# Recognizing an exposed tryptophan on a lipoprotein

An aromatic ring on a flexible loop poses a double problem for an antibody. The ring offers a nonpolar surface to enclose, but the backbone and polar side chains around it need new hydrogen-bond partners when water is displaced. The target here, a lipoprotein, presented such a site to an antibody Fv. All structures and binding effects were computed rather than measured, and may be mistaken.

Target sequence: MRVWLGASLMGLLAGCSLPTALAPGKPNVSEITSKTPKDYAQCVLPAWQRETSRTTQTDISNGYRITAPGSLASDEIVEVVKSKNGSLVSLYQGTPWAKSGSLKKVVQDCL

Starting antibody: VH: EVQLVESGGGLVQPGGSLRLSCAASGYTFTDYYMHWVRQAPGKGLEWIGGIDIEYGLAIFSPKFKGRFTISADTSKNTAYLQMNSLRAEDTAVYYCARSDDDTGMDYWGQGTLVTVSS VL: DIQMTQSPSSLSASVGDRVTITCRASSSIPREHLHWYQQKPGKAPKLLIYSASTLYSGVPSRFSGSRSGTDFTLTISSLQPEDFATYYCQQMTLIATFGQGTKVEIK

A model of the two together, with the target as the first chain:
Amino acid sequence: MRVWLGASLMGLLAGCSLPTALAPGKPNVSEITSKTPKDYAQCVLPAWQRETSRTTQTDISNGYRITAPGSLASDEIVEVVKSKNGSLVSLYQGTPWAKSGSLKKVVQDCL
Amino acid sequence: EVQLVESGGGLVQPGGSLRLSCAASGYTFTDYYMHWVRQAPGKGLEWIGGIDIEYGLAIFSPKFKGRFTISADTSKNTAYLQMNSLRAEDTAVYYCARSDDDTGMDYWGQGTLVTVSS
Amino acid sequence: DIQMTQSPSSLSASVGDRVTITCRASSSIPREHLHWYQQKPGKAPKLLIYSASTLYSGVPSRFSGSRSGTDFTLTISSLQPEDFATYYCQQMTLIATFGQGTKVEIK
């Protein structure tokens, strides 16, 4: 099976038959939490790993990125970064009709 | 009161082209995805493809690559299926169906018949 | 491409019978993206169960769904006359596919 992997259309919205990974900028969740980035990530990571065991955490500028790899859909990614009023949490779920409701619920519950 | 209404079906000769329309009402068109599904007489359901209405991005079953395209016009709350190089095996009832992120296709149109014959 | 193999292709049962329909995925899929539809002759399909086991709004509780590995099951606990229909499973990942359908006939 050939899977469409369209990683390259940031800044160009062609509006046609390309894979869903082409629209990277719109988070499904964008919220402030009073938790530090470390405390927030510690809430999310174990819960996401119970759903998707290959879930990983990496350091990013002023925070963390937690990635649940997709096998038949885009990766689902939550980033938590330090902000003036706490920490900014951004969830990205890229595959249209196949986003994980359970992973989104964890992100919201950990706020 | 969510409604999807397909139109544009009819008789067409092999090698011809046809554009189907799916007019949506009763909900915010850009908040949902739209799919096209067909059913040949006496056969099962076959997914053609879908479109993320907000971004205009379409994904297709590999079977239809190159012959069919999906588009939408948000000013008219209408999705389209453009079918080219039609063959007799494309004879089917064509449905549009909406979905959200994870609950499947919750509303369907009534279907429009496309007959491809000489 | 994930193929969905549905069995049986048809069955006959009496009102009140327990009916079981199986759908097998050719590879592992998340249960959240497996859905069941009911279609009566001449009508569009209707969503019955989504995410393998959650009943859609207005669907009677005699319908249920479950998963074991790559096998998904639709059960009608006590068949009613209005349940005469064809049933389809569907996986909805990047590429969506339907099973071949199961026609349920009332004796």

Numbering runs sequentially along each chain. Antibody residues are marked heavy or light, and all others belong to the target. Each variant was compared with the parent sequence, the best design up to that point.

In the starting model, heavy Tyr33, His35, Trp47 and Ile59 and light Met92 surrounded the target's Trp97. Heavy Asp101 and light Glu32 and His33 hydrogen-bonded to the stretch that follows it.

## The polar rim

Heavy Tyr55→Arg + light Ser27→Glu + light Glu32→Asp improved predicted target engagement. Light Asp32 kept the glutamate's hydrogen bonds to Ser100 and Ser102 and also lay against both, suggesting that a shorter acid fitted this hydroxyl-rich turn. Light Glu27 grazed Arg54. The pose shifted, bringing light Leu94 against Leu72 and Thr95, while heavy position 55 left Ala23 and Lys26 and heavy Glu54 lost its salt bridge to Lys26. All three substitutions entered the parent sequence.

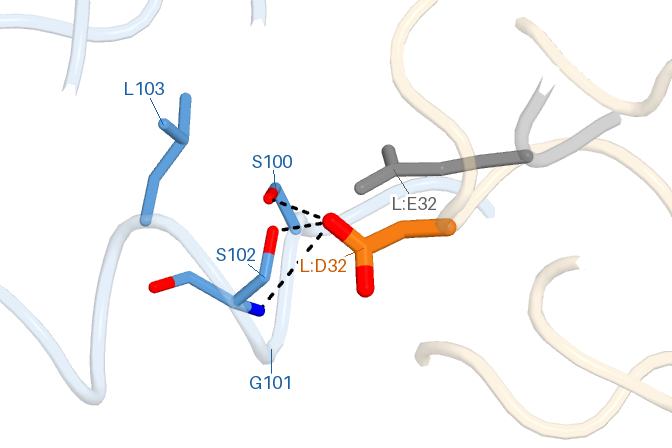
Light Glu32→Asp near Ser100 and Ser102, with the old side chain gray, the new one orange and target residues blue. Throughout, dashed lines are the polar contacts of just the one model drawn; the description keeps to bonds found in a majority of the models.

## Around the tryptophan

For heavy Tyr33→Arg + heavy Arg55→Ala + heavy Ile59→Val, the predicted call was far worse. No reliable complex emerged, so here, as in similar cases below, only the parent's contacts could guide interpretation. Heavy Tyr33 had rested on Pro96 and Trp97, and heavy Ile59 on Trp97. A flexible cation and a smaller aliphatic group probably enclosed these rings less well.

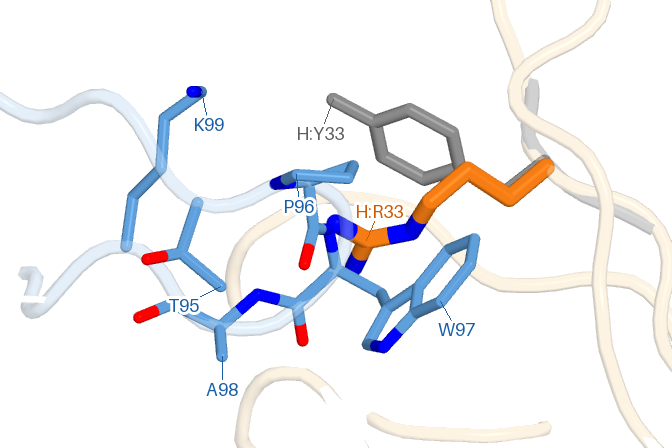
Heavy Tyr33→Arg near Pro96 and Trp97, overlaid on the parent's pose.

Modelled next, heavy Tyr33→His + heavy Ile59→Lys + heavy Ser99→Gly looked like a large downgrade, and its placement was uncertain. All three original residues had bordered Trp97, heavy Ser99 only lightly. A smaller polar ring and a charged lysine plausibly made poor walls for an indole.

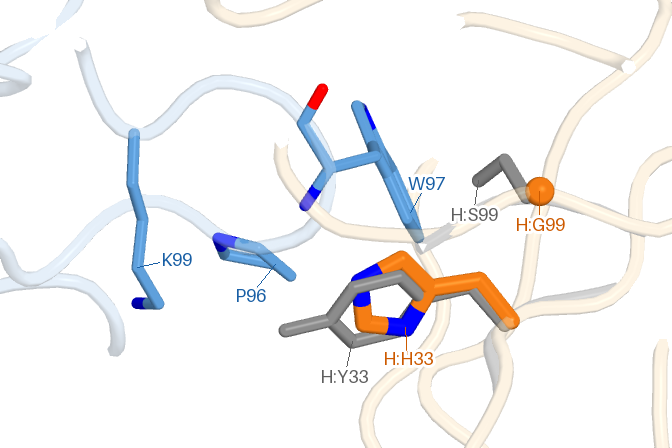
Heavy Tyr33→His + heavy Ser99→Gly near Pro96, Trp97 and Lys99, overlaid on the parent's pose.

Heavy Asp100→Ser + light Ser28→Lys left predicted engagement comparable, and the parent was retained. Heavy position 100 skimmed Trp97 with either side chain. In a shifted pose, light Lys28 brushed the segment from Gln49 to Ser53 but formed no salt bridge with Glu51.

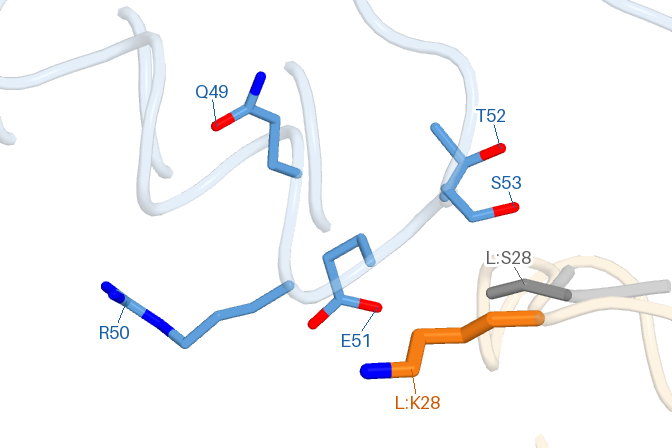
Light Ser28→Lys along Gln49 to Ser53, with the parent overlaid on the new pose.

Heavy Ile59→Leu + light His33→Gln was predicted to be worse, with no dependable binding geometry. Leucine preserved hydrophobicity but moved the branch point beside Trp97. Glutamine could still donate a hydrogen bond, but lacked the ring that had lain against Ala98 and bonded to its backbone. Shape may have mattered at either position.

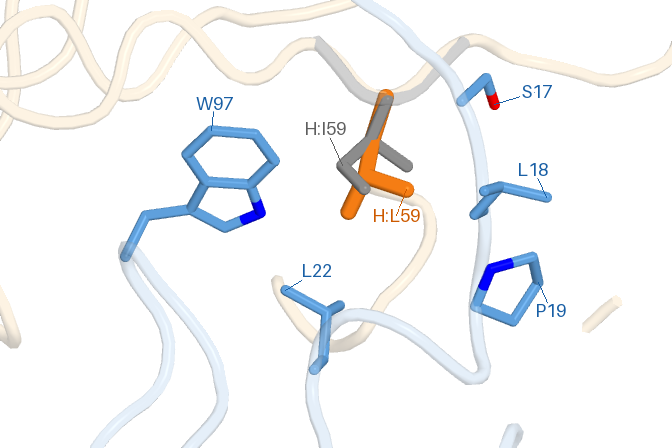
Heavy Ile59→Leu near Leu22 and Trp97, overlaid on the parent's pose.

In calculation, heavy Tyr33→Phe + heavy Ser99→Ala + light Thr93→Pro appeared much weaker, and the complex was poorly defined. Two hydroxyls disappeared from the heavy chain near Trp97. Proline may also have distorted the light-chain backbone that had hydrogen-bonded to that residue.

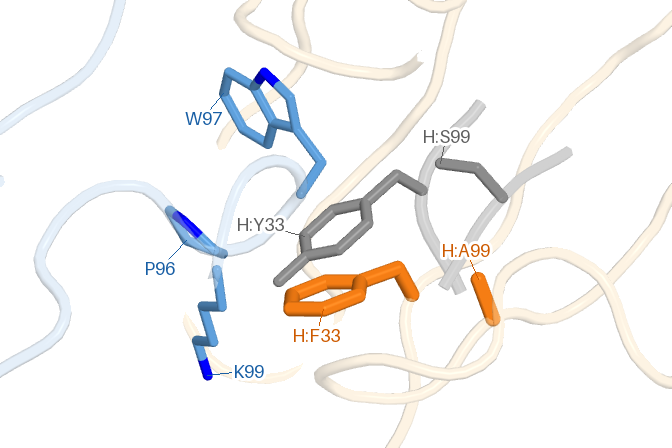
Heavy Tyr33→Phe + heavy Ser99→Ala near Pro96, Trp97 and Lys99.

Heavy Tyr33→Phe + light Pro30→Val + light Arg31→Gly reduced predicted engagement and gave no trustworthy pose. Light Arg31 had formed a salt bridge with Glu51, and light Pro30 had grazed Glu51 and Thr52. Losing that charge and loosening the loop could account for the result, so the cost of phenylalanine remained unresolved.

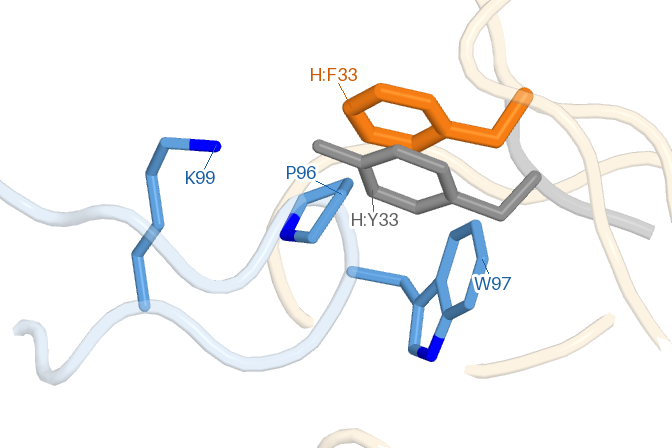
Heavy Tyr33→Phe near Pro96, Trp97 and Lys99.

## The loops flanking the pocket

The computed verdict on heavy Glu54→Ile + heavy Asp101→Leu was far worse, with the placement unsettled. Heavy Glu54 no longer had a steady partner, whereas heavy Asp101 had paired its backbone with Ala98 and Lys99 and lain against the lysine. Leucine may have been too nonpolar for that setting.

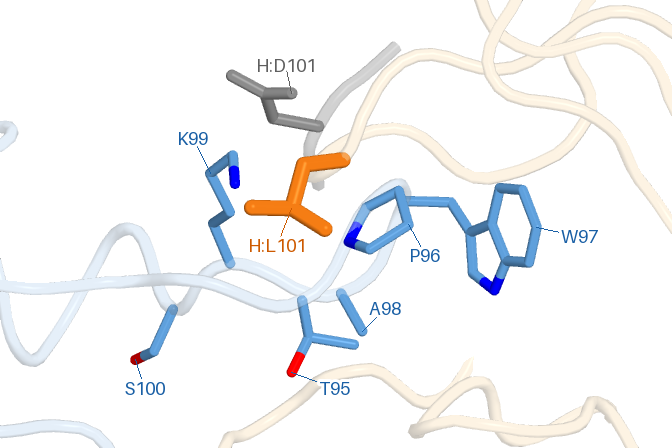
Heavy Asp101→Leu along Thr95 to Ser100, overlaid on the parent's pose.

Heavy Gly56→Phe + heavy Ile59→Thr modelled as a steep decline, again without a credible complex. Threonine made the surface facing Trp97 smaller and more polar. Heavy Gly56 had no lasting target contact, but replacing it may have strained its loop.

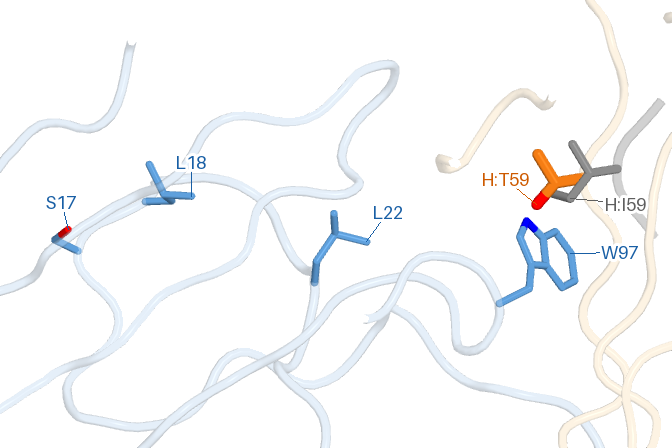
Heavy Ile59→Thr near Leu18, Leu22 and Trp97.

Predicted engagement fell with heavy Arg55→Gly + light Asp32→Ala + light Leu94→Met, and the pose became doubtful. Alanine could not reproduce the side-chain hydrogen bonds to Ser100 and Ser102, and methionine altered the surface meeting Leu72 and Thr95. These seemed likelier causes than removing heavy Arg55, which then had no stable contact.

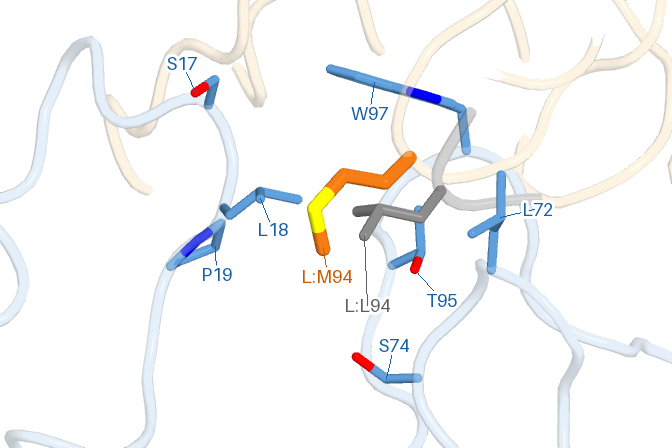
Light Leu94→Met near Leu72, Ser74, Thr95 and Trp97.

For heavy Asp52→Asn + heavy Ser99→Gly + light Glu27→Ser, the prediction was much worse, and no convincing arrangement was found. Heavy Asp52 had rested on Pro96, while the other two had only skimmed Trp97 and Arg54, respectively. These modest contacts did not explain so large a loss.

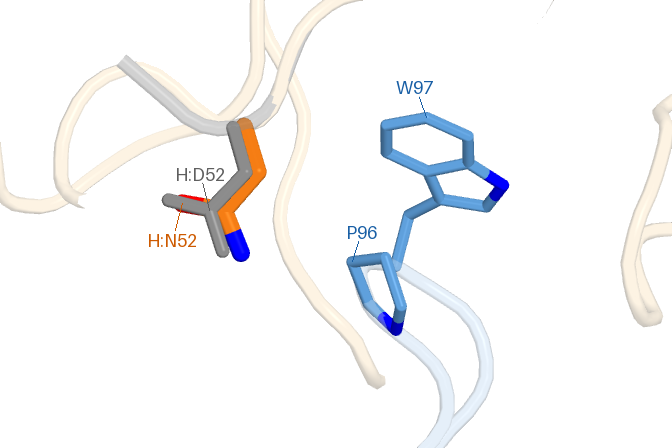
Heavy Asp52→Asn near Pro96 and Trp97, overlaid on the parent's pose.

Heavy Asp100→Ser + heavy Asp101→Tyr looked like a downgrade in the model, which could not place it reliably. Because the serine had been tolerated in an earlier combination, suspicion fell on the tyrosine, whose bulk may have disturbed the backbone pairing with Ala98 and Lys99.

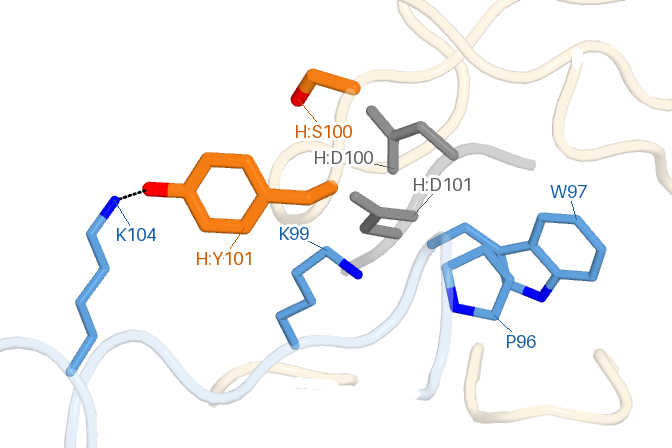
Heavy Asp100→Ser + heavy Asp101→Tyr near Pro96, Trp97, Lys99 and Lys104.

## The Glu51 edge and the light-chain loops

Light Ile29→Phe + light Arg31→His + light Leu34→Phe greatly improved predicted engagement. Light His31 replaced the salt bridge to Glu51 with close packing and hydrogen bonds from both backbone and side chain. Light Phe29 grazed Glu51 and Thr52, and light Phe34 made no steady target contact, so the aromatics may have acted by reshaping the loop. As the pose shifted, heavy Tyr33 gained a hydrogen bond to Lys99 and heavy Asp101 one to the Trp97 backbone, although heavy Arg55 approached the like charge of Lys99. The three were carried forward together.

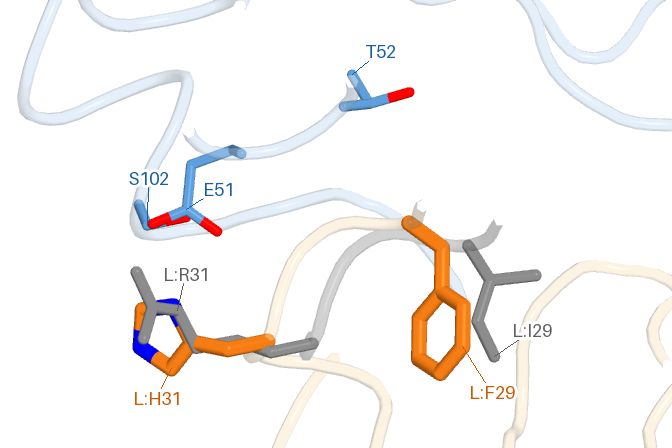
Light Arg31→His + light Ile29→Phe near Glu51, Thr52 and Ser102.

Heavy Asp100→Tyr + light His31→Ser + light Ile95→Gln was predicted to be far worse. Light Ser31 kept the hydrogen bonds to Glu51 but lost the packing, and heavy Asp101 lost its bond to the Trp97 backbone. Heavy Tyr100 still only skimmed Trp97. Light Gln95 stayed against Leu72 and joined new hydrogen bonds to Ser71, which apparently did not compensate.

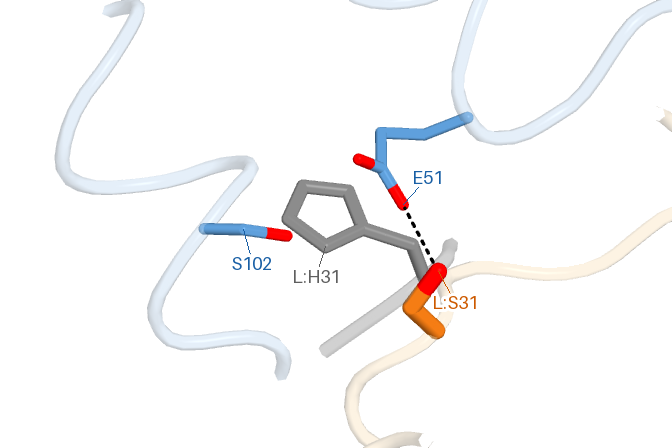
Light His31→Ser near Glu51 and Ser102.

Heavy Ile51→Leu + heavy Arg55→Trp + light Leu94→Tyr appeared weaker by computation. In a shifted pose, light Tyr94 retained Leu72 and Thr95 but lost Ser74 and Pro96, and light Thr93 lost its backbone bond to Trp97. Leucine seemed to fit this recess better. Heavy Trp55 traded a hydrogen bond to the Gly94 backbone for contact with Gly6, while heavy position 51 continued to graze Trp97.

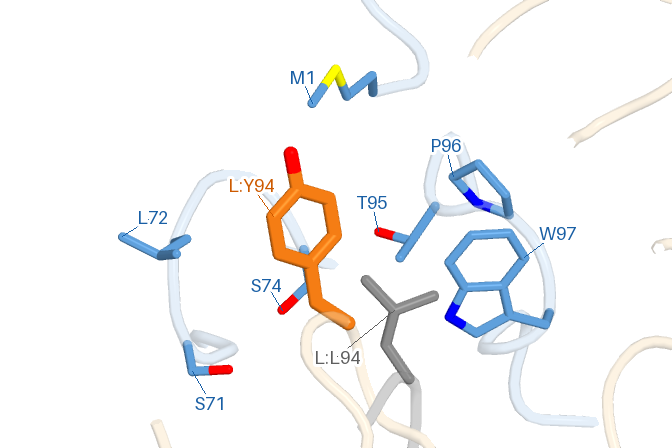
Light Leu94→Tyr near Leu72, Ser74 and Thr95 to Trp97.

## The backbone from Pro96 to Gly101

Heavy Asp52→Tyr + heavy Asp102→Asn raised predicted engagement. Heavy Tyr52 kept the contact with Pro96, now offering an aromatic face, a common partner for proline. Where heavy Asp102 had merely brushed Gly101, asparagine hydrogen-bonded to the backbones of Lys99 and Gly101, consistent with an amide's ability to donate as well as accept. Heavy Asp101 gained a bond to the Ala98 backbone, and heavy Arg55 moved from Gly94 and Lys99 to Ala21. Both substitutions joined the parent sequence.

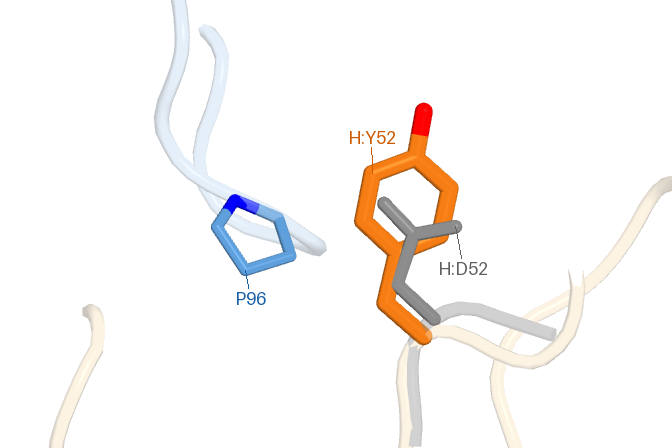
Heavy Asp52→Tyr beside Pro96.

The predicted call on heavy Asp101→Ser + light Phe29→Ile was far worse. Serine paired with Ala98 and Lys99 through its main chain, but the carboxylate's bonds to the Trp97 and Ala98 backbones were gone. Heavy Tyr33 exchanged its hydrogen bonds with Trp97 and Lys99 for one to Pro96, and light Ile29 no longer reached Thr52. The aspartate may have organized this network, although its effect was not isolated.

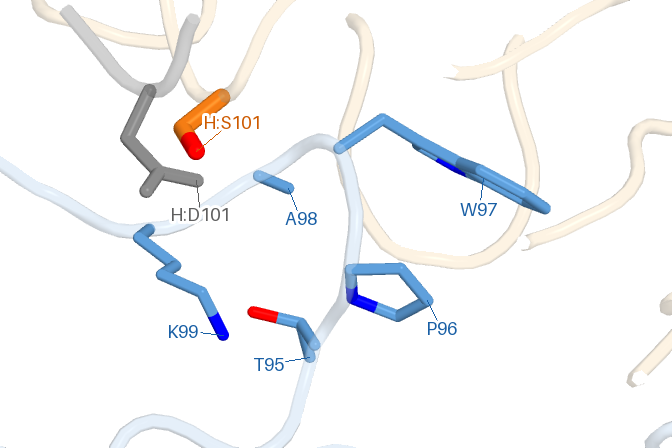
Heavy Asp101→Ser along Thr95 to Lys99.

## What the site asked of an antibody

The best design was the variant that introduced heavy Tyr52 and Asn102. It also carried heavy Arg55 and light Glu27, Phe29, His31, Asp32 and Phe34. It was predicted to bind far better than the starting antibody, with a confidently modelled interface.

Final antibody: VH: EVQLVESGGGLVQPGGSLRLSCAASGYTFTDYYMHWVRQAPGKGLEWIGGIYIERGLAIFSPKFKGRFTISADTSKNTAYLQMNSLRAEDTAVYYCARSDDNTGMDYWGQGTLVTVSS VL: DIQMTQSPSSLSASVGDRVTITCRASESFPHDHFHWYQQKPGKAPKLLIYSASTLYSGVPSRFSGSRSGTDFTLTISSLQPEDFATYYCQQMTLIATFGQGTKVEIK

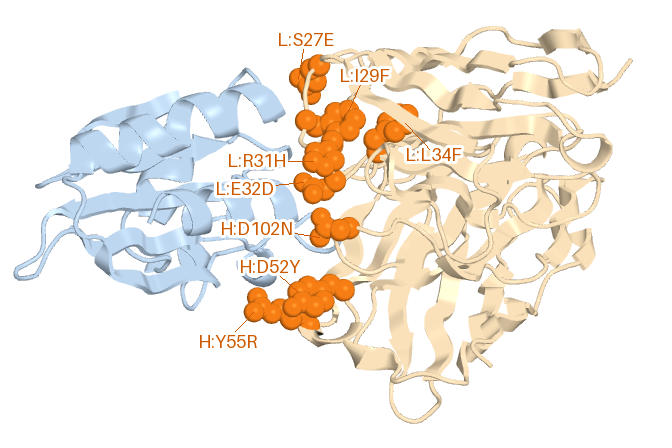
The final complex, with the target pale blue, the antibody pale orange and side chains that differ from the start shown as orange spheres.

Because substitutions came in groups, preferences at single positions remain inferences. The predictions favored enclosing Trp97 with heavy Tyr33, His35, Trp47 and Ile59 and light Met92 and Leu94, with heavy Tyr52 against Pro96. The neighboring backbone suited compact polar partners, namely heavy Asp101 and Asn102 and light His33. At the rim, the models preferred a short acid at light 32 for Ser100 and Ser102, and a ring that both packs and hydrogen-bonds at light 31 for Glu51. Light Glu27 and Arg67 added salt bridges to Arg54 and Glu51.

The predictions disfavored every combination that replaced heavy Tyr33, Ile59 or Asp101 or light Leu94, even with similar side chains. They argued against charges or gaps in the tryptophan's walls, bulky groups at heavy 101, and trading close packing for extra peripheral hydrogen bonds.